Designing a minibinder against a Planctomycetota ribosome hibernation promoting factor

A glutamate sits among isoleucine and valine side chains on the β-sheet of this target, a negative charge in an otherwise greasy patch with arginines around it. The protein is ribosome hibernation promoting factor from Planctomycetota, and the sequence may represent one domain of it.

Target sequence: MQLNMTGRHIDISDAMRDYSQGKVDKLARYYDRITSVDVICEQEASRYRVEMVVRADHKHTFVAHVDASEFYEAVDLLVDKMGRQLTDHKDKVRNRKHSKTGLRMPEAE

Starting minibinder, 77 residues: QLRFPNEEDERAARRFARVARRAMREMGLTDEQVEAFLREVLSHDHGFPIQRYAGDPEELREYVEARVDQWIEENLQ

Predicted starting complex, target first:
């Protein structure tokens, strides 16, 4: 699975890349049509913001992001969060129109 | 408060906002929700991930729609 990592104000070490690659490879267990993954990291002061963009067949794109005080923690949380989105994707694909039109209910917190 | 280090970041952010506003309105979101989304994304990211996709309109649209979907799950469940 192709992983592209980009950092802003942070250098991506080989250890960070190897760790991230291993975690990202597990996403195929949730959805096997993934074509590429971008991981974008930013460090601002004592916070890491990490975003993941997963691209799949049929131009499906999934985005998740997390903030954490540690890079590796951020990657762990992010892969879990993306895994949940990919699992839920099966339902969203079946109800694609309803998902878009159902957004008129967003009064909840 | 949108603070961008250069004109390229600011231009990318404006492009993102135009696409996001259109997509979110098509999804039925209110203007208040659109502005809340843009305030959160643009001030938090400082435009950084947006620049990566700003050069291709289709990639930008796909990224925007995915970011909106994520924001909805986090804020409007």
């Amino acid at each position: 699975m192709q992983l592209n990592m980009t950092g802003r104000h942070i250098d991506i070490s080989d250890a960070m890349r190897d760790y991230s690659q291993g975690k990202v490879d597990k996403l195929a267990r949730y959805y096997d049509r993934i074509t590429s993954v971008d991981v974008i990291c930013e460090q601002e002061a004592s916070r890491y913001r990490v975003e993941m963009v997963v691209r799949a067949d049929h131009k499906h794109t999934f985005v998740a992001h997390v903030d954490a005080s540690e890079f590796y923690e951020a990657v762990d949380l992010l892969v879990d969060k993306m895994g949940r989105q990919l699992t839920d994707h099966k339902d969203k694909v079946r109800n694609r129109k309803h998902s878009k039109t159902g957004l008129r209910m967003p009064e909840a917190e | 408060q949108l603070r961008f280090p250069n004109e390229e970041d600011e231009r990318a952010a404006r492009r993102f906002a135009r696409v996001a506003r259109r997509a979110m309105r098509e999804m039925g979101l209110t203007d208040e929700q659109v502005e809340a989304f843009l305030r959160e994304v643009l001030s938090h990211d400082h435009g950084f991930p947006i620049q990566r996709y700003a050069g291709d309109p289709e990639e930008l649209r796909e990224y925007v729609e995915a970011r909106v979907d994520q924001w909805i799950e986090e804020n409007l469940q």

A script chose the replacements, and each step was made on the current lead and compared with it. All structures and binding effects here were computed, and it would take experiments to confirm them. Residues belong to the binder unless marked as the target's.

1. Tyr63Glu/Ala66Ile changed helix 4 of the starting design, which had no reliable placement on the target and so no contacts to assign. The pair was predicted to impair binding and was dropped. The variant could not be placed reliably either, leaving no structural explanation.

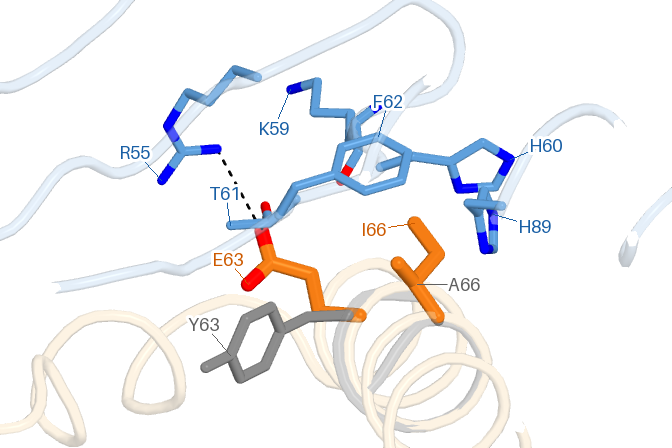
Tyr63Glu/Ala66Ile near target Arg55, Thr61 and Phe62, with the old binder overlaid on the new pose, old side chains gray, new ones orange and target residues blue. Dashes in these pictures mark polar contacts in a single prediction; only those that persist from model to model count as bonds in the text.

2. Asp45Tyr/Arg67Tyr put tyrosines at a loop position and a helix 4 position, neither with known contacts. Predicted binding improved, and this became the current lead. Tyr67 hydrogen-bonded to target Glu51 and lay against target Glu51, Val63 and His65, while Tyr45 found no lasting partner. That suggested Tyr67, with its broad ring and polar tip, as the main contributor, although it was not tested alone.

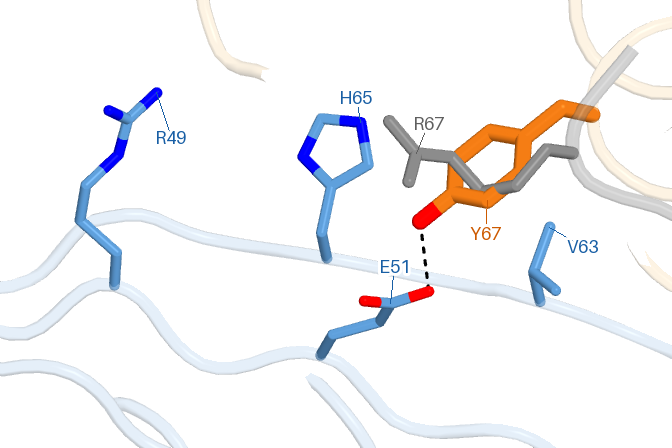
Arg67Tyr beside target Arg49, Glu51, Val63 and His65.

3. Pro49Ala replaced a loop proline that only grazed target Glu51. This single replacement was predicted to improve binding and was kept. Ala49 settled against target Ile40, although Glu59 lost a salt bridge to target Arg55. Alanine is small and has the backbone NH that proline lacks, which may have let the loop fit the sheet better.

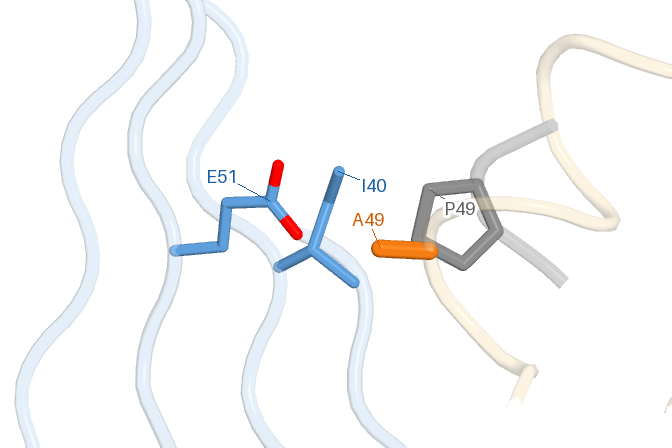
Pro49Ala with target Ile40 and Glu51.

4. Ala66Leu/Tyr67Asp altered an alanine resting on target Thr61 and Val63, plus the tyrosine spanning target Glu51, Val63 and His65. Together they were predicted to impair binding severely, so the lead stood. No dependable bound arrangement remained. Aspartate probably sacrificed the ring's packing and repelled target Glu51, while leucine may have been too large for its space.

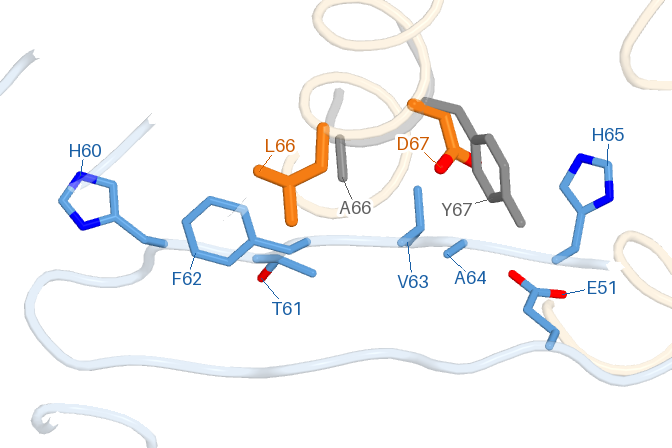
Ala66Leu/Tyr67Asp overlaid on the earlier pose, near target Glu51, Thr61, Val63 and His65.

5. Pro5Asp/Ala49Asn/Glu62His involved a proline brushing target Arg8, the alanine on target Ile40 and a glutamate salt-bridged to target Arg55. Predicted binding was about the same, and the set was not adopted. Asp5 paired with target Arg8 but sat near the like charge of target Glu42. Asn49 stayed on target Ile40 and hydrogen-bonded to target Glu51. His62 leaned on target Lys59, while Glu59 took over the bridge to target Arg55. Gains and losses may have cancelled.

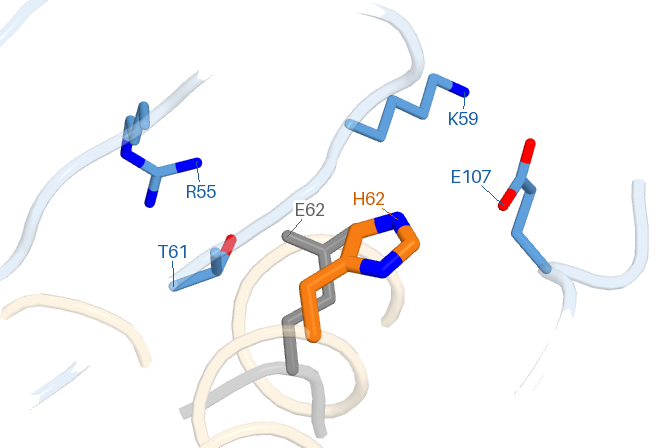
Glu62His near target Arg55, Lys59 and Thr61.

6. Phe48Pro/Gln51Ala/Arg52His changed the loop and adjoining helix 3. Phe48 had covered target Thr6, Gly7, Arg8 and Ile40, Gln51 had no regular partner, and Arg52 had paired with target Asp38. The combination was predicted to improve binding and became the current lead. The binder shifted, placing Pro48 against target Ile40, Glu42, Arg49 and Glu51, Ala51 against target Arg8, and His52 against target Thr6 and Ile40. Ala49 left target Ile40 and made a backbone hydrogen bond with target Glu51, and Tyr53 gained a hydrogen bond to target Arg55. The benefit plausibly came from this reseating as a whole.

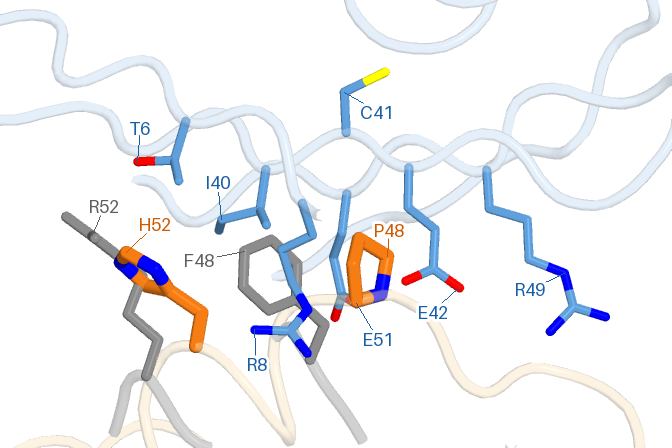
Phe48Pro/Arg52His with target Thr6, Arg8, Ile40, Glu42, Arg49 and Glu51.

7. Asp9Glu/Gly47Met/Pro48Leu changed a helix 1 partner of target Arg8, a glycine skimming target Glu51 and the newly seated proline. Modelled binding fell sharply, and the variant was discarded. Glu9 kept the salt bridge, Met47 made no lasting contact, and Leu48 reached only target Ile40 and Glu42. The binder moved, and His52 left target Thr6. Losing both glycine and proline may have disturbed the loop's shape.

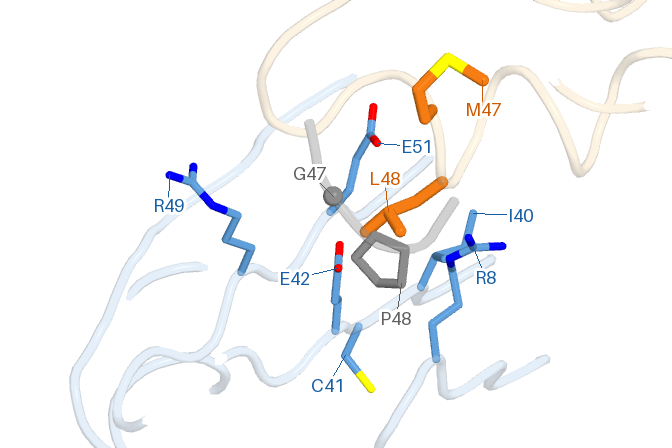
Gly47Met/Pro48Leu near target Ile40, Glu42, Arg49 and Glu51.

8. Ala49Val/Glu62Leu/Glu73Lys replaced the alanine bonded to target Glu51, a glutamate engaging target Arg55 and Thr61, and another paired with target Lys92. These were predicted to impair binding greatly and were not carried forward. Val49 touched target Ile40 and Glu51, Leu62 touched target Lys59, and Lys73 had no steady partner. Pro48 came off target Ile40 and His52 off target Thr6, so the branched valine may have displaced its neighbours, with the lost salt bridges possibly contributing.

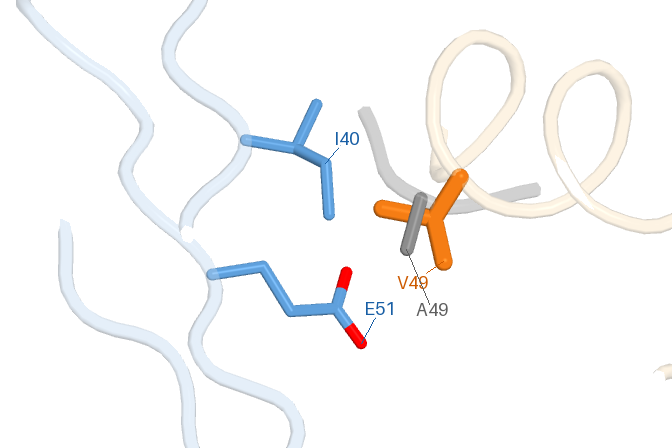
Ala49Val with target Ile40 and Glu51.

9. Gly47Glu/Ala49Ile enlarged two loop residues, the first grazing target Glu51 and the second bonded to it. A large loss of predicted binding left the lead unchanged. The variant had no trustworthy placement. Isoleucine, like valine, branches close to the backbone and may have crowded the loop, while Glu47 could have repelled target Glu51.

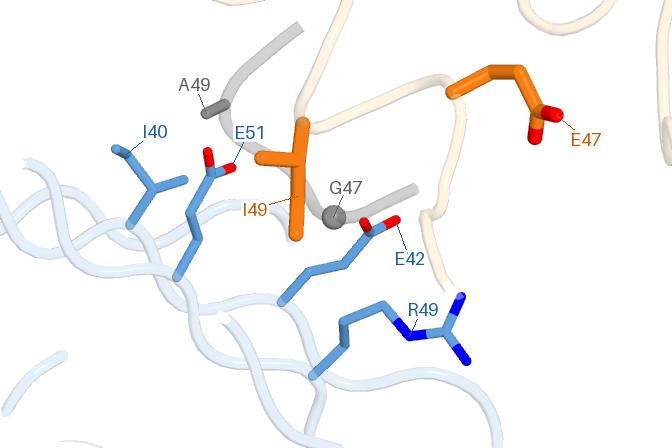
Gly47Glu/Ala49Ile near target Ile40, Glu42, Arg49 and Glu51.

10. Ala51Tyr/Tyr63Glu/Gln70Met came next. Ala51 had touched target Arg8, Tyr63 had hydrogen-bonded to target Glu51 while covering target Val53 and Val63, and Gln70 had bonded to the backbone of target Val63. The trio was predicted to impair binding heavily and was rejected. New contacts could not be assigned. Tyr63Glu had also featured in step 1, and an acid seemed poorly suited to a spot between valines and another acid.

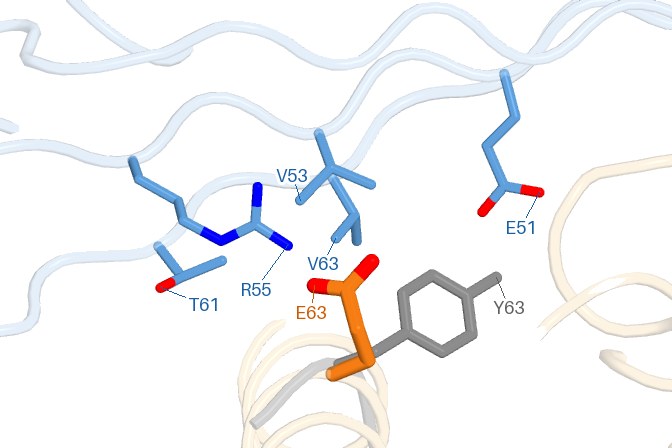
Tyr63Glu overlaid on the earlier pose, near target Glu51, Val53 and Val63.

11. Ala13Gly/His44Glu/Tyr45Asp changed two residues without regular target contacts and a tyrosine lying on target His65. Binding was predicted to improve, making this the current lead. Gly13 and Glu44 still had no steady partners, but Asp45 hydrogen-bonded to target His65, which lost its bond to Tyr67. His46 also gained a backbone hydrogen bond with target Arg49. A better anchored loop was a plausible cause, though no replacement was isolated.

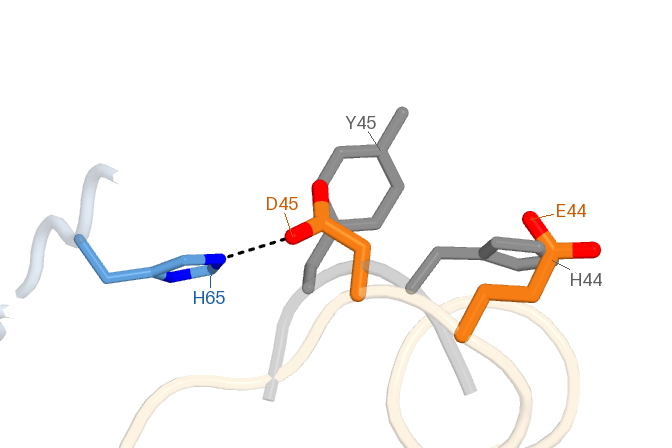
His44Glu/Tyr45Asp with target His65.

12. Glu65Arg reversed a charge on helix 4 at a position with no persistent target contact. It was predicted to impair binding, and the lead stayed as it was. Arg65 did not engage the target either, so the contacts did not explain the result.

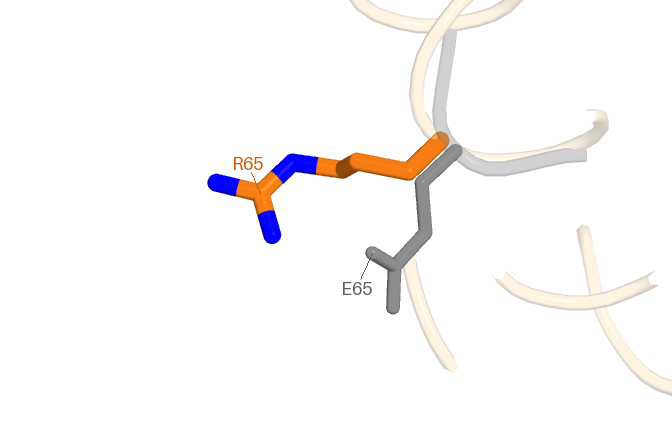
Glu65Arg, with no target residue close enough to draw.

13. Leu2Phe/Pro5Ala/Ala23Leu altered peripheral positions, of which only Pro5 even brushed the target, at its Glu44. Computed binding was essentially unchanged, and the set was left behind. None of the new side chains held a target contact, consistent with that result, although Pro48 picked up target Val50.

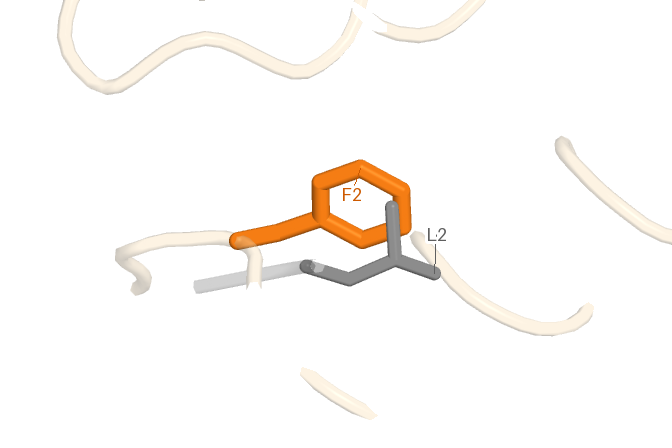
Leu2Phe, with no target residue within drawing range.

14. Asp9Ala/Asp45Arg/Tyr53Lys replaced the partners of target Arg8 and His65, along with a tyrosine that hydrogen-bonded to target Asp38 and Arg55 and rested on target Val53. The changes were predicted to impair binding drastically and were dropped. The binder could no longer be positioned with confidence. Removing several anchors while adding positive charge near the target's arginines was a likely reason.

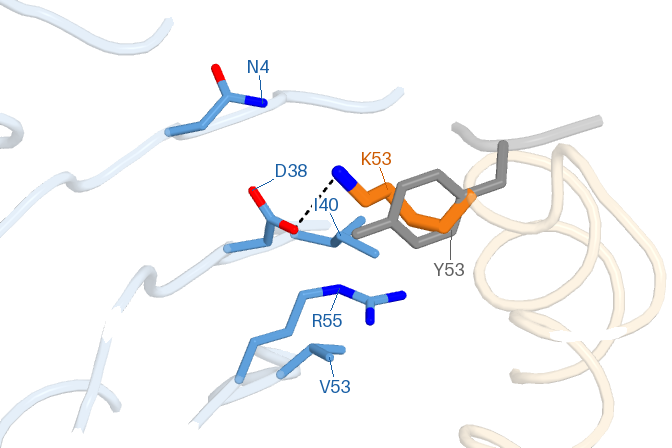
Tyr53Lys near target Asp38, Ile40, Val53 and Arg55.

15. Ala23Leu/Glu65Arg/Glu73Lys combined three previously tried replacements. Of the old residues, only Glu73 had a steady contact, its salt bridge to target Lys92. This set was predicted to improve binding and became the current lead. None of the new residues engaged the target, but Pro48 gained target Val50, and Ala49 and Tyr53 regained target Ile40. The effect was presumably indirect and dependent on context, since Glu65Arg alone had been unfavorable.

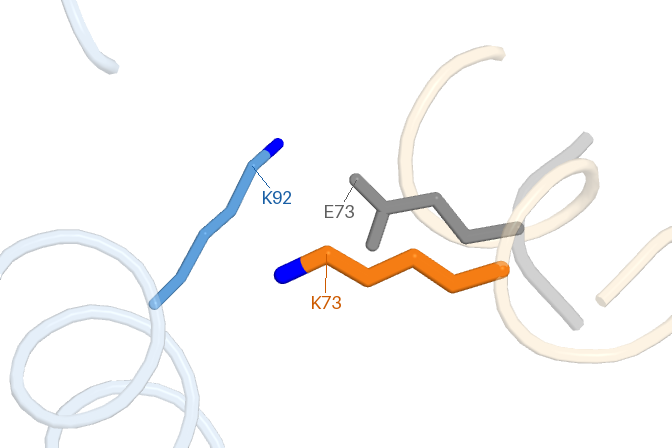
Glu73Lys with target Lys92.

16. Glu44Ser/Tyr53Leu/Gln70Glu followed. Glu44 had skimmed target Arg49, Tyr53 had engaged target Asp38, Ile40, Val53 and Arg55, and Gln70 had hydrogen-bonded to target Gln85 and the backbone of target Val63. Predicted binding dropped steeply, so the lead was retained. No convincing complex emerged. Leucine has no hydroxyl, and charged glutamate cannot donate a hydrogen bond as glutamine does, so either loss could have mattered.

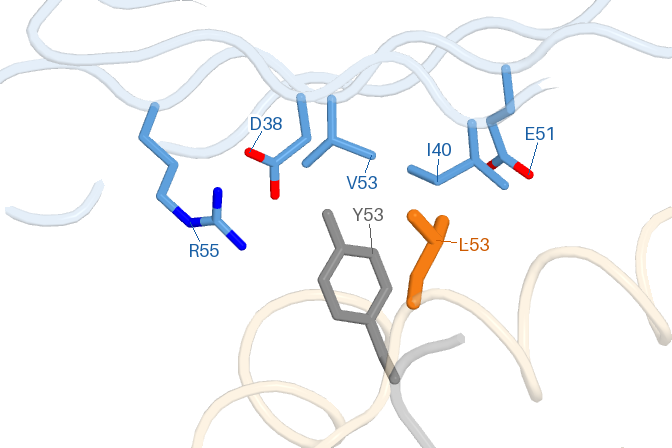
Tyr53Leu overlaid on the earlier pose, near target Asp38, Ile40, Val53 and Arg55.

17. Ala51Lys/His52Tyr/Tyr63Phe changed an alanine just reaching target Arg8, the histidine on target Thr6 and Ile40, and a tyrosine bonded to target Glu51. They were predicted to impair binding strongly and were not kept. Lys51 paired with target Glu42 but approached the positive target Arg8, which lost its bridge to Asp9. Tyr52 and Phe63 preserved the packing, yet Phe63 could not hydrogen-bond to target Glu51. Charge repulsion and the missing hydroxyl were both plausible causes.

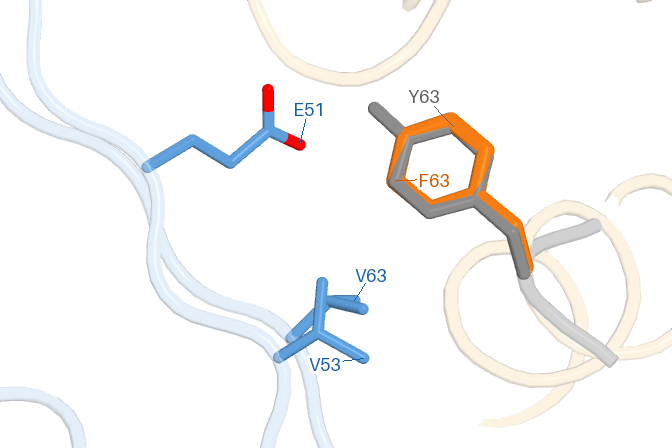
Tyr63Phe with target Glu51, Val53 and Val63.

18. His46Tyr/Pro48Leu/Gln70Asn replaced the histidine bonded to target Arg49, the proline nestled between target Ile40 and Arg49, and the glutamine linking target Val63 and Gln85. Expected binding was far weaker, and the variant was set aside. Leu48 gained backbone hydrogen bonds with target Arg8 and Glu51, but Tyr46 only brushed target Arg49, Asp45 lost its bond to target His65, and the shorter Asn70 missed target Gln85. The new contacts apparently did not compensate.

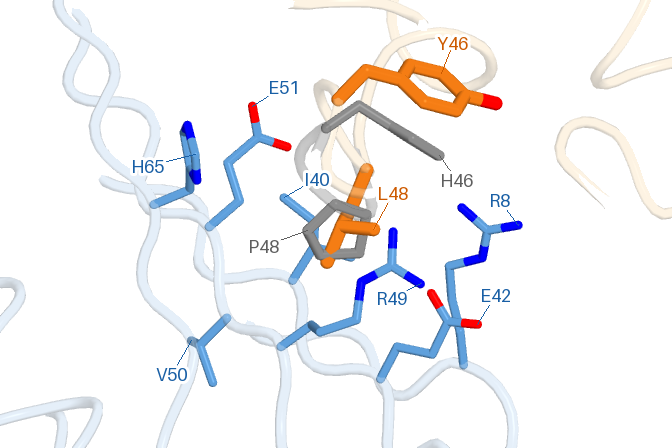
His46Tyr/Pro48Leu near target Arg8, Ile40, Arg49, Glu51 and His65.

The best design overall came from step 15 and accumulated steps 2, 3, 6, 11 and 15, with position 45 returning to aspartate. It had a confidently modelled interface and was predicted to bind far better than the start.

Final sequence: QLRFPNEEDERAGRRFARVARRLMREMGLTDEQVEAFLREVLSEDHGPAIAHYAGDPEELREYVRAYVDQWIKENLQ

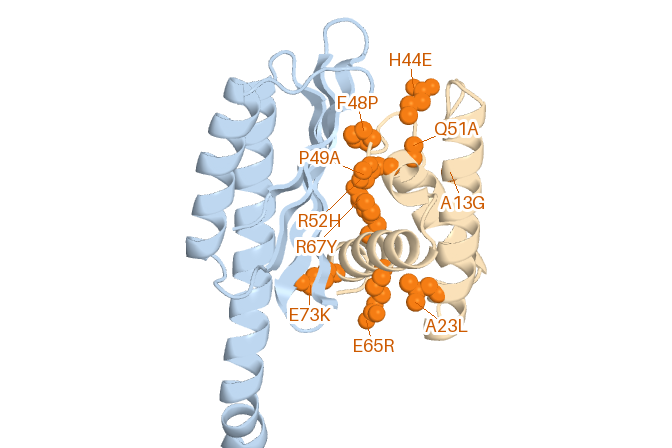
The final complex, with the target pale blue, the binder pale orange and side chains that differ from the start as orange spheres.

Against this sheet, the predictions favored side chains that combined packing with hydrogen bonding. Tyr63 and Tyr67 covered target Val63 while bonding to target Glu51, and Tyr53 covered target Ile40 and Val53 while bonding to target Asp38 and Arg55. They also favored a compact loop, with Gly47, Pro48 and Ala49 near target Ile40 and Glu51, and backbone hydrogen bonds linking Asp45 and His46 to target His65 and Arg49. Around that core, the preferred design had His52 on target Thr6 and Ile40, a small Ala66 on target Thr61 and Val63, the long amide of Gln70 reaching target Val63 and Gln85, and the acids Asp9 and Glu62 facing target Arg8 and Arg55.

The predictions disfavored variants that replaced the three tyrosines, put leucine at 48 or valine or isoleucine at 49, enlarged Gly47, Ala51 or Ala66, altered Gln70, or brought acids toward target Glu51. Those replacements all came in groups, so the case against any single one remained an inference.